Fitting a helical minibinder to a blue copper protein

The surface covered by this binder was made mostly of loops, with an acidic patch lying beside a group of largely hydrophobic side chains. It belonged to a blue (type 1) copper domain-containing protein from Hyphomicrobiales.

Target sequence: MRPYVLAACLTVMPLTAAYADAVEVVATPASASGEITEIAIKDMAYGPANVKVKRGTIVRWKNDDEVAHNVQLRGGPAKGWDKAQGPMLNKDESYALKFNEAGSYKYICTPHSIAMKGEVIVE

The starting minibinder, 87 residues long: DYKKELERMRDTLLEMFEILVEKRREARENGGDKERAKRLVEMYEKVNKLADQVEKELNKKEPDGKIVKRLRKQFEKDKKEHEKVVQ

Co-folded model of the target and the binder:
């Protein structure tokens, strides 16, 4: 008669993406739901340029300018992230990121980097 | 020295950005002068390109004098054009 052996379950957490993802690209920005902070892109600027949000907040940029603009994350927990540079947005197009990890996320407009800067502070 | 000159160019270019943005907003609001607004955007792009080149040279340990002289020439040209465009 053999005794029961409770095998310790070795949970190998893959990991990655789920809890290593400080930021997620939102696939359908215009129809996103939940807690959303809006940033307009107009007159070569982000308005507001600096925001404070909670973990899990979606930040949505909409380009109201005739010139194309984007959002490129340049710091914080997203440093080195292969999706840090968002697509160029034509007028009326939107882009959204969900911020899961606390930190300071400075960003620029890639082609206008000297003058167009912003920051998302996640708490 | 070259770094101080580059810093002055960068600072002036940032001031030029602010003026161009304001003038473009005014052109759209005051009768919707689309052609003026377009010329102001074109000037903004020239200023931005030069500012990027100035910033890259500033980030070097030692600025290249041949590059600084080229940037100085372009800066004076763009500054004159900016003055015409914003009037």
């Amino acid at each position: 008669m053999r005794p029961y052996v409770l095998a310790a379950c070795l949970t190998v957490m893959p990991l990655t993406a789920a809890y290593a993802d400080a930021v997620e690209v939102v696939a359908t920005p215009a129809s996103a739901s939940g807690e959303i902070t809006e940033i307009a892109i107009k007159d070569m600027a982000y308005g507001p340029a600096n925001v404070k949000v909670k973990r899990g907040t979606i930040v949505r940029w909409k380009n109201d300018d005739e010139v194309a603009h984007n959002v490129q994350l340049r710091g914080g927990p997203a440093k080195g992230w292969d999706k840090a540079q968002g697509p160029m947005l034509n007028k009326d197009e939107s882009y959204a990121l969900k911020f899961n990890e606390a930190g300071s996320y400075k960003y620029i407009c890639t082609p206008h980097s000297i003058a167009m800067k912003g920051e998302v502070i996640v708490e | 020295d070259y770094k101080k000159e580059l810093e002055r160019m960068r600072d002036t270019l940032l001031e030029m950005f602010e003026i161009l943005v304001e003038k473009r907003r005014e052109a759209r609001e005051n009768g919707g002068d689309k052609e003026r607004a377009k010329r102001l955007v074109e000037m903004y792009e020239k200023v931005n390109k030069l500012a990027d080149q100035v910033e890259k040279e500033l980030n070097k340990k030692e600025p290249d004098g041949k590059i600084v002289k080229r940037l100085r020439k372009q800066f004076e040209k763009d500054k004159k054009e900016h003055e015409k465009v914003v009037q």

All structures and binding outcomes here were computed predictions, and none was measured in an experiment.

On the binder's first helix, Phe17 rested on target Ala115 and Val21 on target Asp43 and Met44, while Arg24 and Arg28 formed salt bridges with target Asp65 and Asp43, respectively. On its second helix, Tyr44, Glu45 and Asn48 gathered around target His112, and Ala51 and Glu55 met target Ile114. Each variant was made from and compared with the template, meaning the best design so far. Below, residues belong to the binder unless marked as the target's.

The first variant, Arg24→Lys with Asn48→Lys, underperformed the starting design by a wide margin in silico. Arg24 had paired with target Asp65, and Asn48 had hydrogen-bonded to the backbone of target Pro111. Lysine reproduces neither arginine's forked tip nor asparagine's short amide, which may be why no reliable binding arrangement emerged.

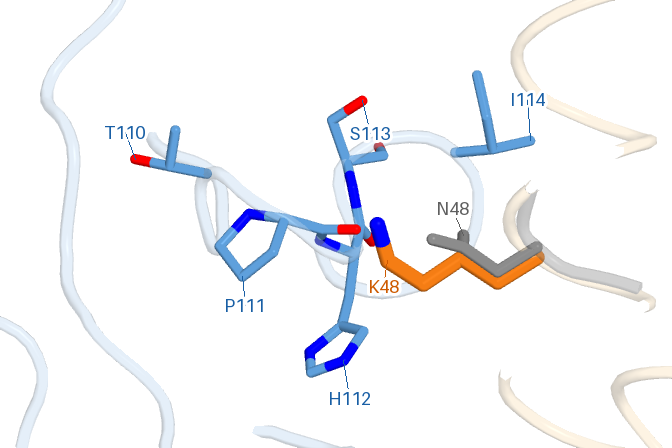
Asn48→Lys laid onto the template's pose near target Pro111 and His112, with the old side chain gray, the new one orange and target residues blue. In every panel, a dashed line is a polar contact in that particular model; the text follows the consensus of the predictions, so the two can differ.

Phe17→Trp with Glu55→Trp also fell far short in silico. The original side chains had lain against target Ala115 and Ile114, respectively, and the variant could not be placed with confidence. One or both tryptophans may have been too bulky for that loop.

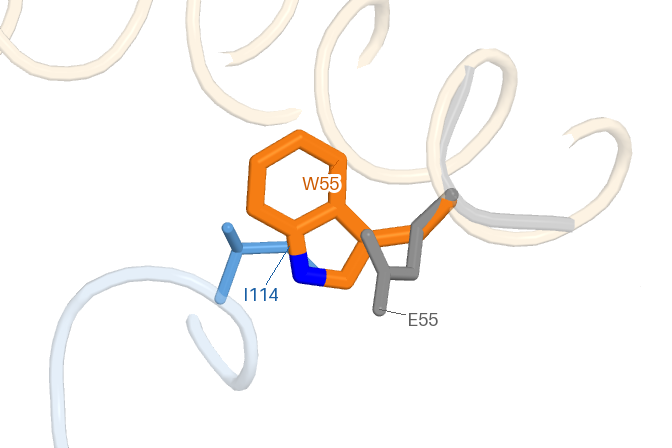
Glu55→Trp beside target Ile114, overlaid on the template's pose.

Combining Leu14→Gln and Glu55→Asp gave a variant that underperformed heavily in silico. Leu14 had grazed target Ile114 and Glu55 had leaned on it. A more polar residue and a shorter one plausibly offered that isoleucine less hydrophobic cover, though the new pose was too uncertain to tell.

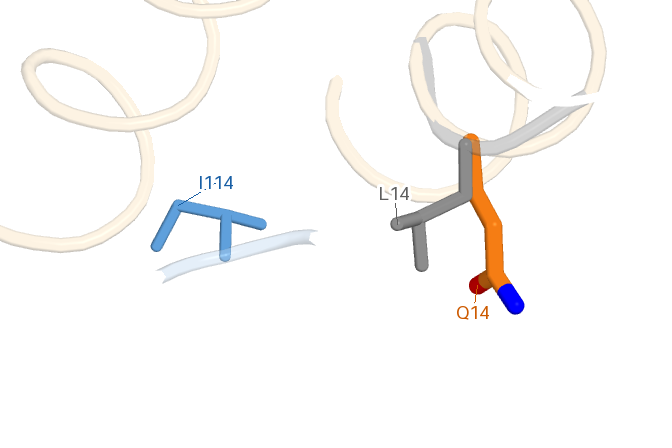
Leu14→Gln beside target Ile114, overlaid on the template's pose.

Asp11→Glu with Tyr44→Phe outperformed the starting design in silico and became the template. Position 11 had no lasting target contact before or after. Phe44 kept the tyrosine's contacts with target Met44 and His112 and added target Ala115, while Val41 reached target Met44. Removing the hydroxyl probably suited this nonpolar patch, although neither mutation was tested alone.

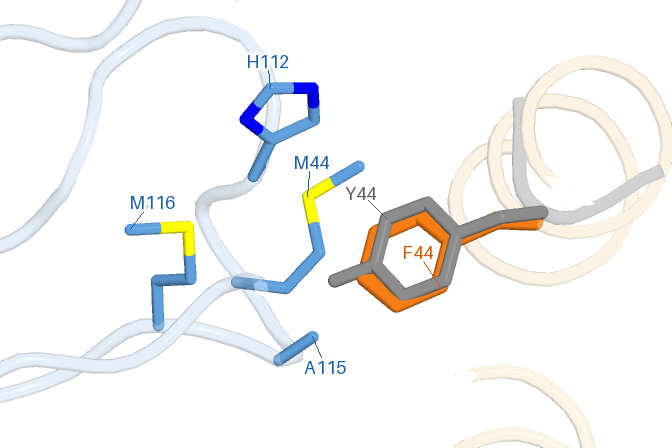
Tyr44→Phe among target Met44, His112, Ala115 and Met116.

With Val41→Ser and Glu45→Met, the design greatly underperformed in silico. Val41 had touched target Met44 and Val67, and Glu45 had hydrogen-bonded to target His112. The pair put a polar group at a hydrophobic contact and a hydrophobic group at a polar one, a likely reason that no dependable pose remained.

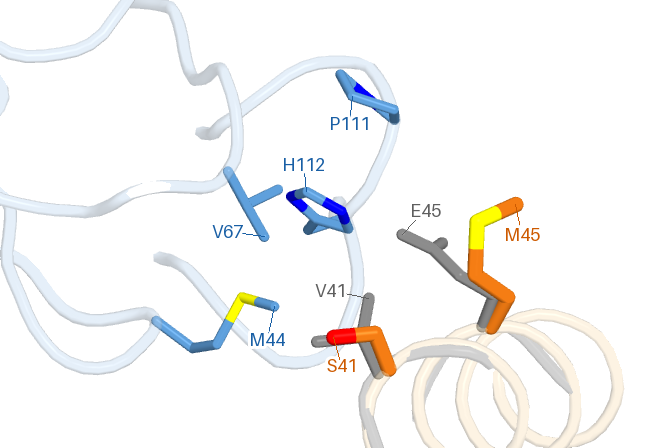
Glu45→Met and Val41→Ser on the template's pose, near target Met44, Val67 and His112.

Ala37→Val and Asp78→Tyr together outperformed the template in silico, and both were carried forward. Neither position, on the second and third helices respectively, held a steady target contact, so their own contacts did not explain the gain. The binder did shift: Arg10, Leu13 and Leu14 settled against target Ile114, while Val41 and Phe44 left target Met44, and Phe44 also left target Ala115.

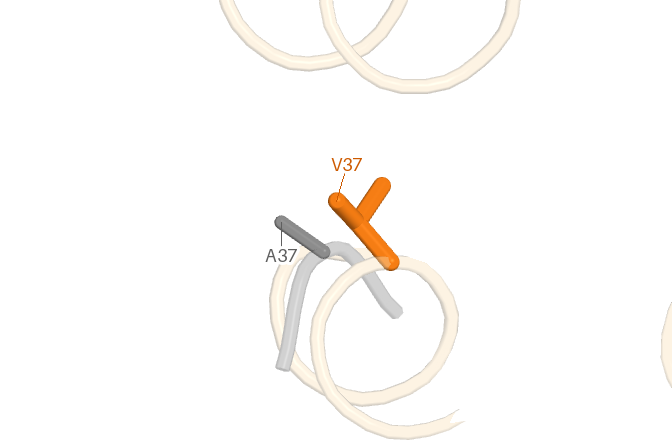
Ala37→Val, with the old binder laid onto the new pose and no target residue close enough to draw.

A variant carrying Leu14→Gln and Arg24→Val underperformed severely in silico. It made the leucine now covering target Ile114 polar and removed the charge that had paired with target Asp65. Either change could have accounted for its poorly defined placement.

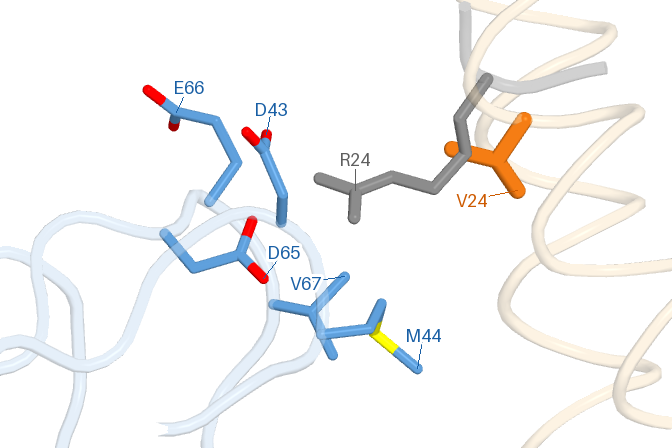
Arg24→Val on the template's pose, near target Asp43, Met44 and Asp65.

Glu45→Asp with Asp52→Gln likewise trailed far behind in silico. In the template, Glu45 had hydrogen-bonded to target His112 and Asp52 to target Ser113. Such bonds depend on reach, so shortening one side chain and lengthening the other may have misaligned them, but there was no trustworthy pose to check.

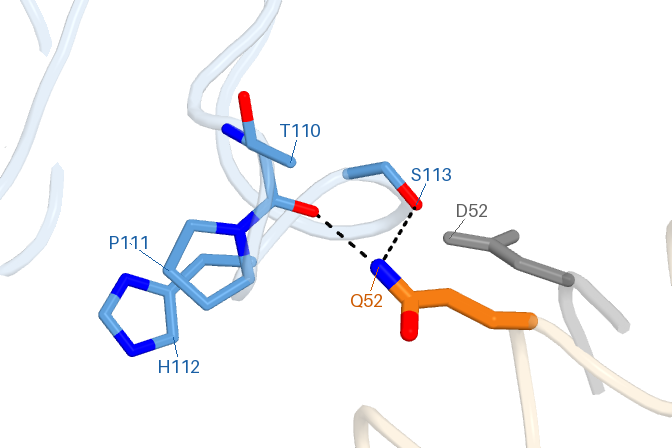
Asp52→Gln near target Thr110, Pro111, His112 and Ser113.

Next came Arg10→Phe with Phe44→Tyr, which underperformed by a large margin in silico. Arg10 had lain against target Ile114, and Phe44 against target His112 and Ile114. The variant had no clear docking position, perhaps because a rigid ring at 10 or the restored hydroxyl at 44 fitted the shifted interface poorly.

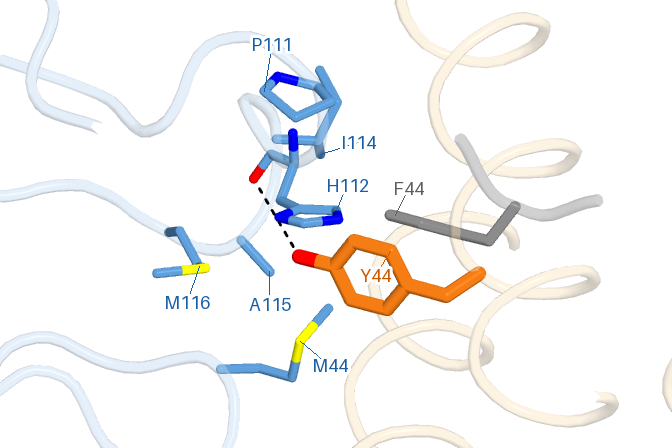
Phe44→Tyr near target Met44, His112, Ile114 and Ala115.

Arg10→Met with Arg24→Ile outperformed the template in silico and replaced it. Met10 kept the contact with target Ile114, using a flexible, uncharged chain suited to a hydrophobic partner. Ile24 rested on target Asp43, giving up the salt bridge to target Asp65. As the binder shifted again, Phe44 regained target Met44 and Ala115, and Arg25 met target Asp43. Leu13 and Leu14 withdrew from target Ile114, and Phe17 from target Met44. The benefit may have come from this reseating as a whole.

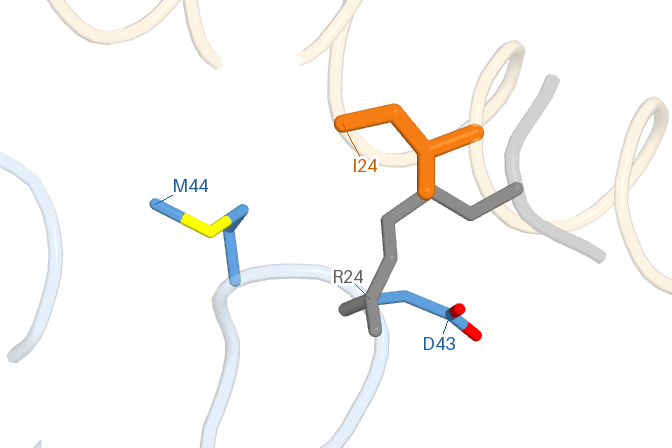
Arg24→Ile near target Asp43 and Met44, with the old binder laid onto the new pose.

Introducing Phe44→Trp and Glu55→Leu made the design underperform sharply in silico. Phe44 had nestled among target Met44, His112 and Ala115, and Glu55 had lain along target Ile114. The larger ring or the branched leucine may have crowded its site, leaving the pose unresolved.

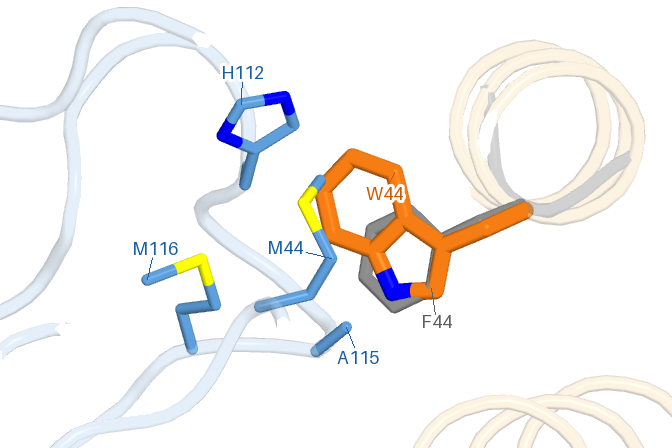
Phe44→Trp on the template's pose, among target Met44, His112 and Ala115.

Arg28→Met with Phe44→Leu also greatly underperformed in silico. Met28 touched target Asp65 but could not replace the arginine's salt bridges to target Asp43 and Asp65. Leu44 retained target Met44 and His112 but lost target Ala115. The binder moved, and Asn48 lost its bond to the backbone of target Pro111. New contacts, including Leu14 and Phe17 on target Ile114, apparently did not compensate.

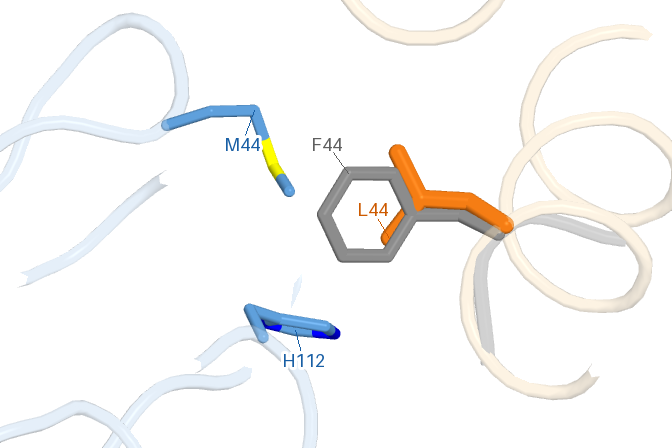
Phe44→Leu near target Met44 and His112, with the old binder laid onto the new pose.

The pair Ile24→Val and Glu55→Asp underperformed in silico. Each side chain lost a carbon yet kept its partner, target Asp43 and Ile114 respectively, while Phe17 replaced Met10 against that isoleucine. Looser packing was a possible cause, but the contacts gave no clear explanation.

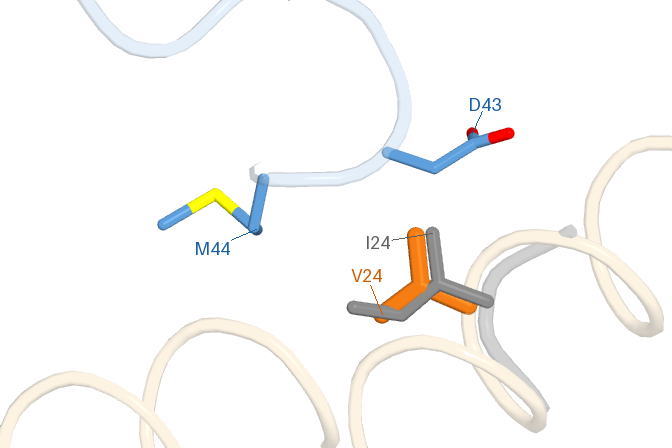
Ile24→Val beside target Asp43 and Met44.

Arg28→Tyr with Glu45→Met landed far below the template in silico. Arg28 had bridged target Asp43 and Asp65, and Glu45 had bonded to target His112. Removing both charged groups probably stripped away interactions that oriented the binder, which no longer had a convincing pose.

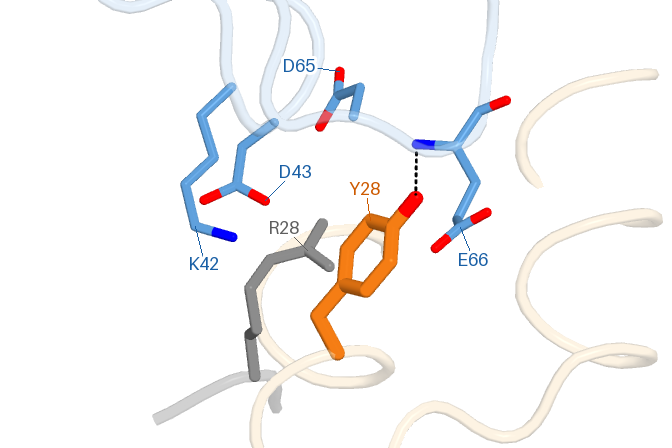
Arg28→Tyr near target Lys42, Asp43, Asp65 and Glu66.

The variant with Arg25→Ser and Glu45→Gln underperformed heavily in silico. Ser25 made a hydrogen bond to target Asp43 in place of a salt bridge, Gln45 still bonded to target His112, and Phe17 took over from Met10 on target Ile114. Since both mutated positions kept their partners, charge may have mattered at one or both.

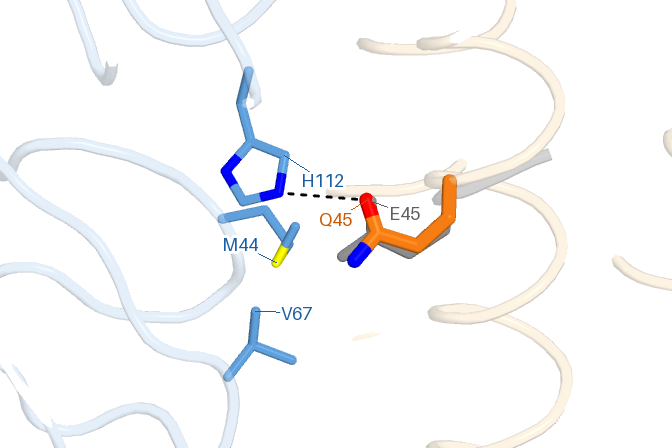
Glu45→Gln near target Met44, Val67 and His112.

Phe44→Tyr, this time with Val47→Leu, underperformed in silico. Position 47 made no consistent target contact in either form. Tyr44 held on to target Met44 and His112 but lost target Ala115, reversing the phenylalanine's earlier gain and again suggesting that a hydroxyl was unwelcome there.

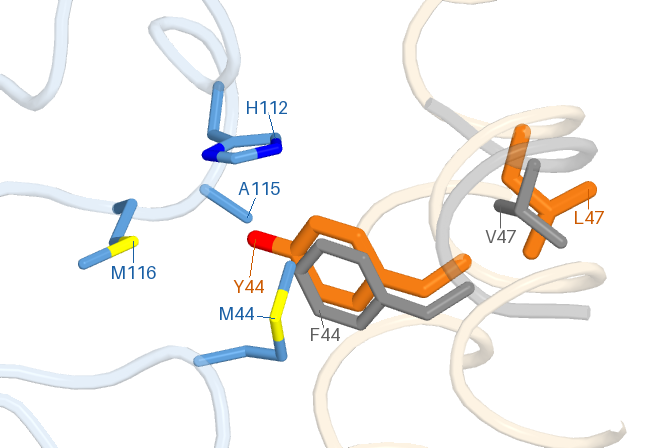
Phe44→Tyr and Val47→Leu with target Met44, His112, Ala115 and Met116.

With Arg25→Gln and Phe44→His, the design underperformed by a wide margin in silico. Glutamine removed a charge that had paired with target Asp43, and histidine brought a smaller, polar ring to the patch around target Met44 and Ala115. Either might explain why the binder's position became uncertain.

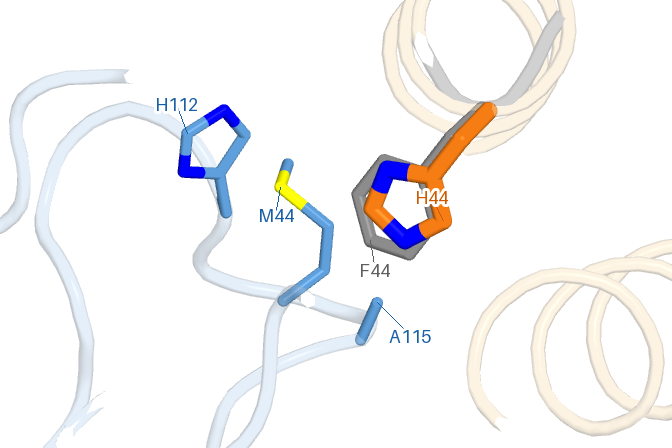
Phe44→His on the template's pose, near target Met44, His112 and Ala115.

Val21→Lys with Asp52→Leu outperformed in silico and became the template. Lys21 preserved the valine's contact with target Met44 and added a hydrogen bond to the backbone of target Ala115, a job suited to a long carbon chain with an amine tip. Asp52 had only brushed target Pro111, Ser113 and Ile114, whereas Leu52 sat against the hydrophobic isoleucine. Both mutations plausibly helped, even though Phe44 lost touch with target His112.

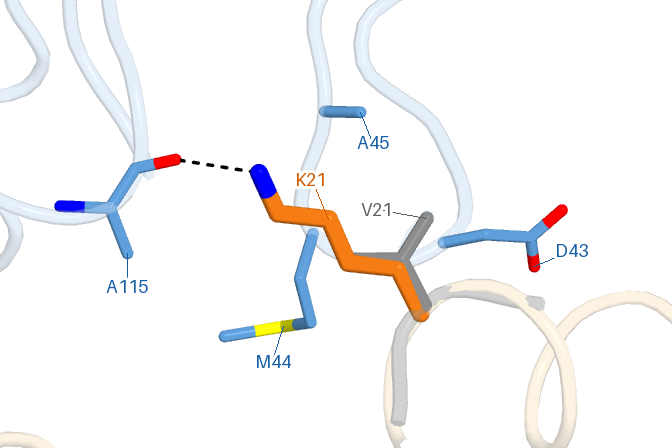
Val21→Lys near target Asp43, Met44, Ala45 and Ala115.

Lys21→His with Arg28→Asn underperformed in silico. His21 touched target Met44 and Ala115, but the backbone hydrogen bond moved from the alanine to the methionine. Asn28 offered a hydrogen bond to target Asp43 in place of salt bridges to target Asp43 and Asp65, probably a poorer match for the acidic patch.

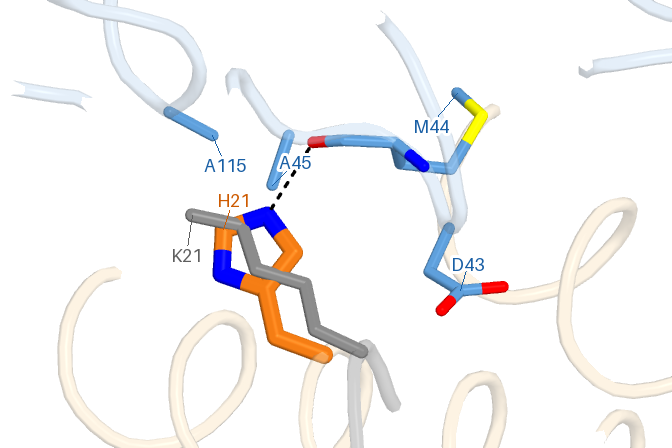
Lys21→His near target Asp43, Met44, Ala45 and Ala115.

The best design overall therefore carried Arg10→Met, Asp11→Glu, Val21→Lys, Arg24→Ile, Ala37→Val, Tyr44→Phe, Asp52→Leu and Asp78→Tyr. It far outperformed the starting design in silico, and its interface was predicted with confidence.

Its sequence: DYKKELERMMETLLEMFEILKEKIREARENGGDKERVKRLVEMFEKVNKLALQVEKELNKKEPDGKIVKRLRKQFEKYKKEHEKVVQ

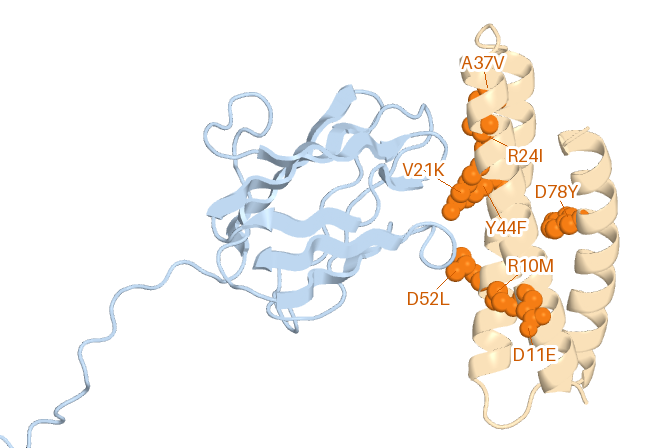
The final complex, with the target pale blue, the binder pale orange and side chains that differ from the start as orange spheres.

Because mutations came in pairs, preferences at single positions remained inferences. The predictions favored a hydrophobic center, with Phe44 on target Met44 and Ala115, Phe17 on target Ala115, and Met10, Leu52 and the long side chain of Glu55 around target Ile114. Alongside it they favored well-placed hydrogen bonds: Glu45 to target His112, Asn48 to the backbone of target Pro111, and Lys21 to the backbone of target Ala115. At the acidic patch they favored Arg28 spanning target Asp43 and Asp65, with Arg25 nearby, while position 24 could trade its charge for isoleucine.

The predictions argued against anything larger, smaller or more polar than phenylalanine at 44, against removing the positive charge at 25 or 28, and against shortening or neutralizing the glutamates at 45 and 55. Overall, they favored close-fitting nonpolar cover for target Met44, Ile114 and Ala115, a glutamate reaching target His112, and arginines facing the target's aspartates.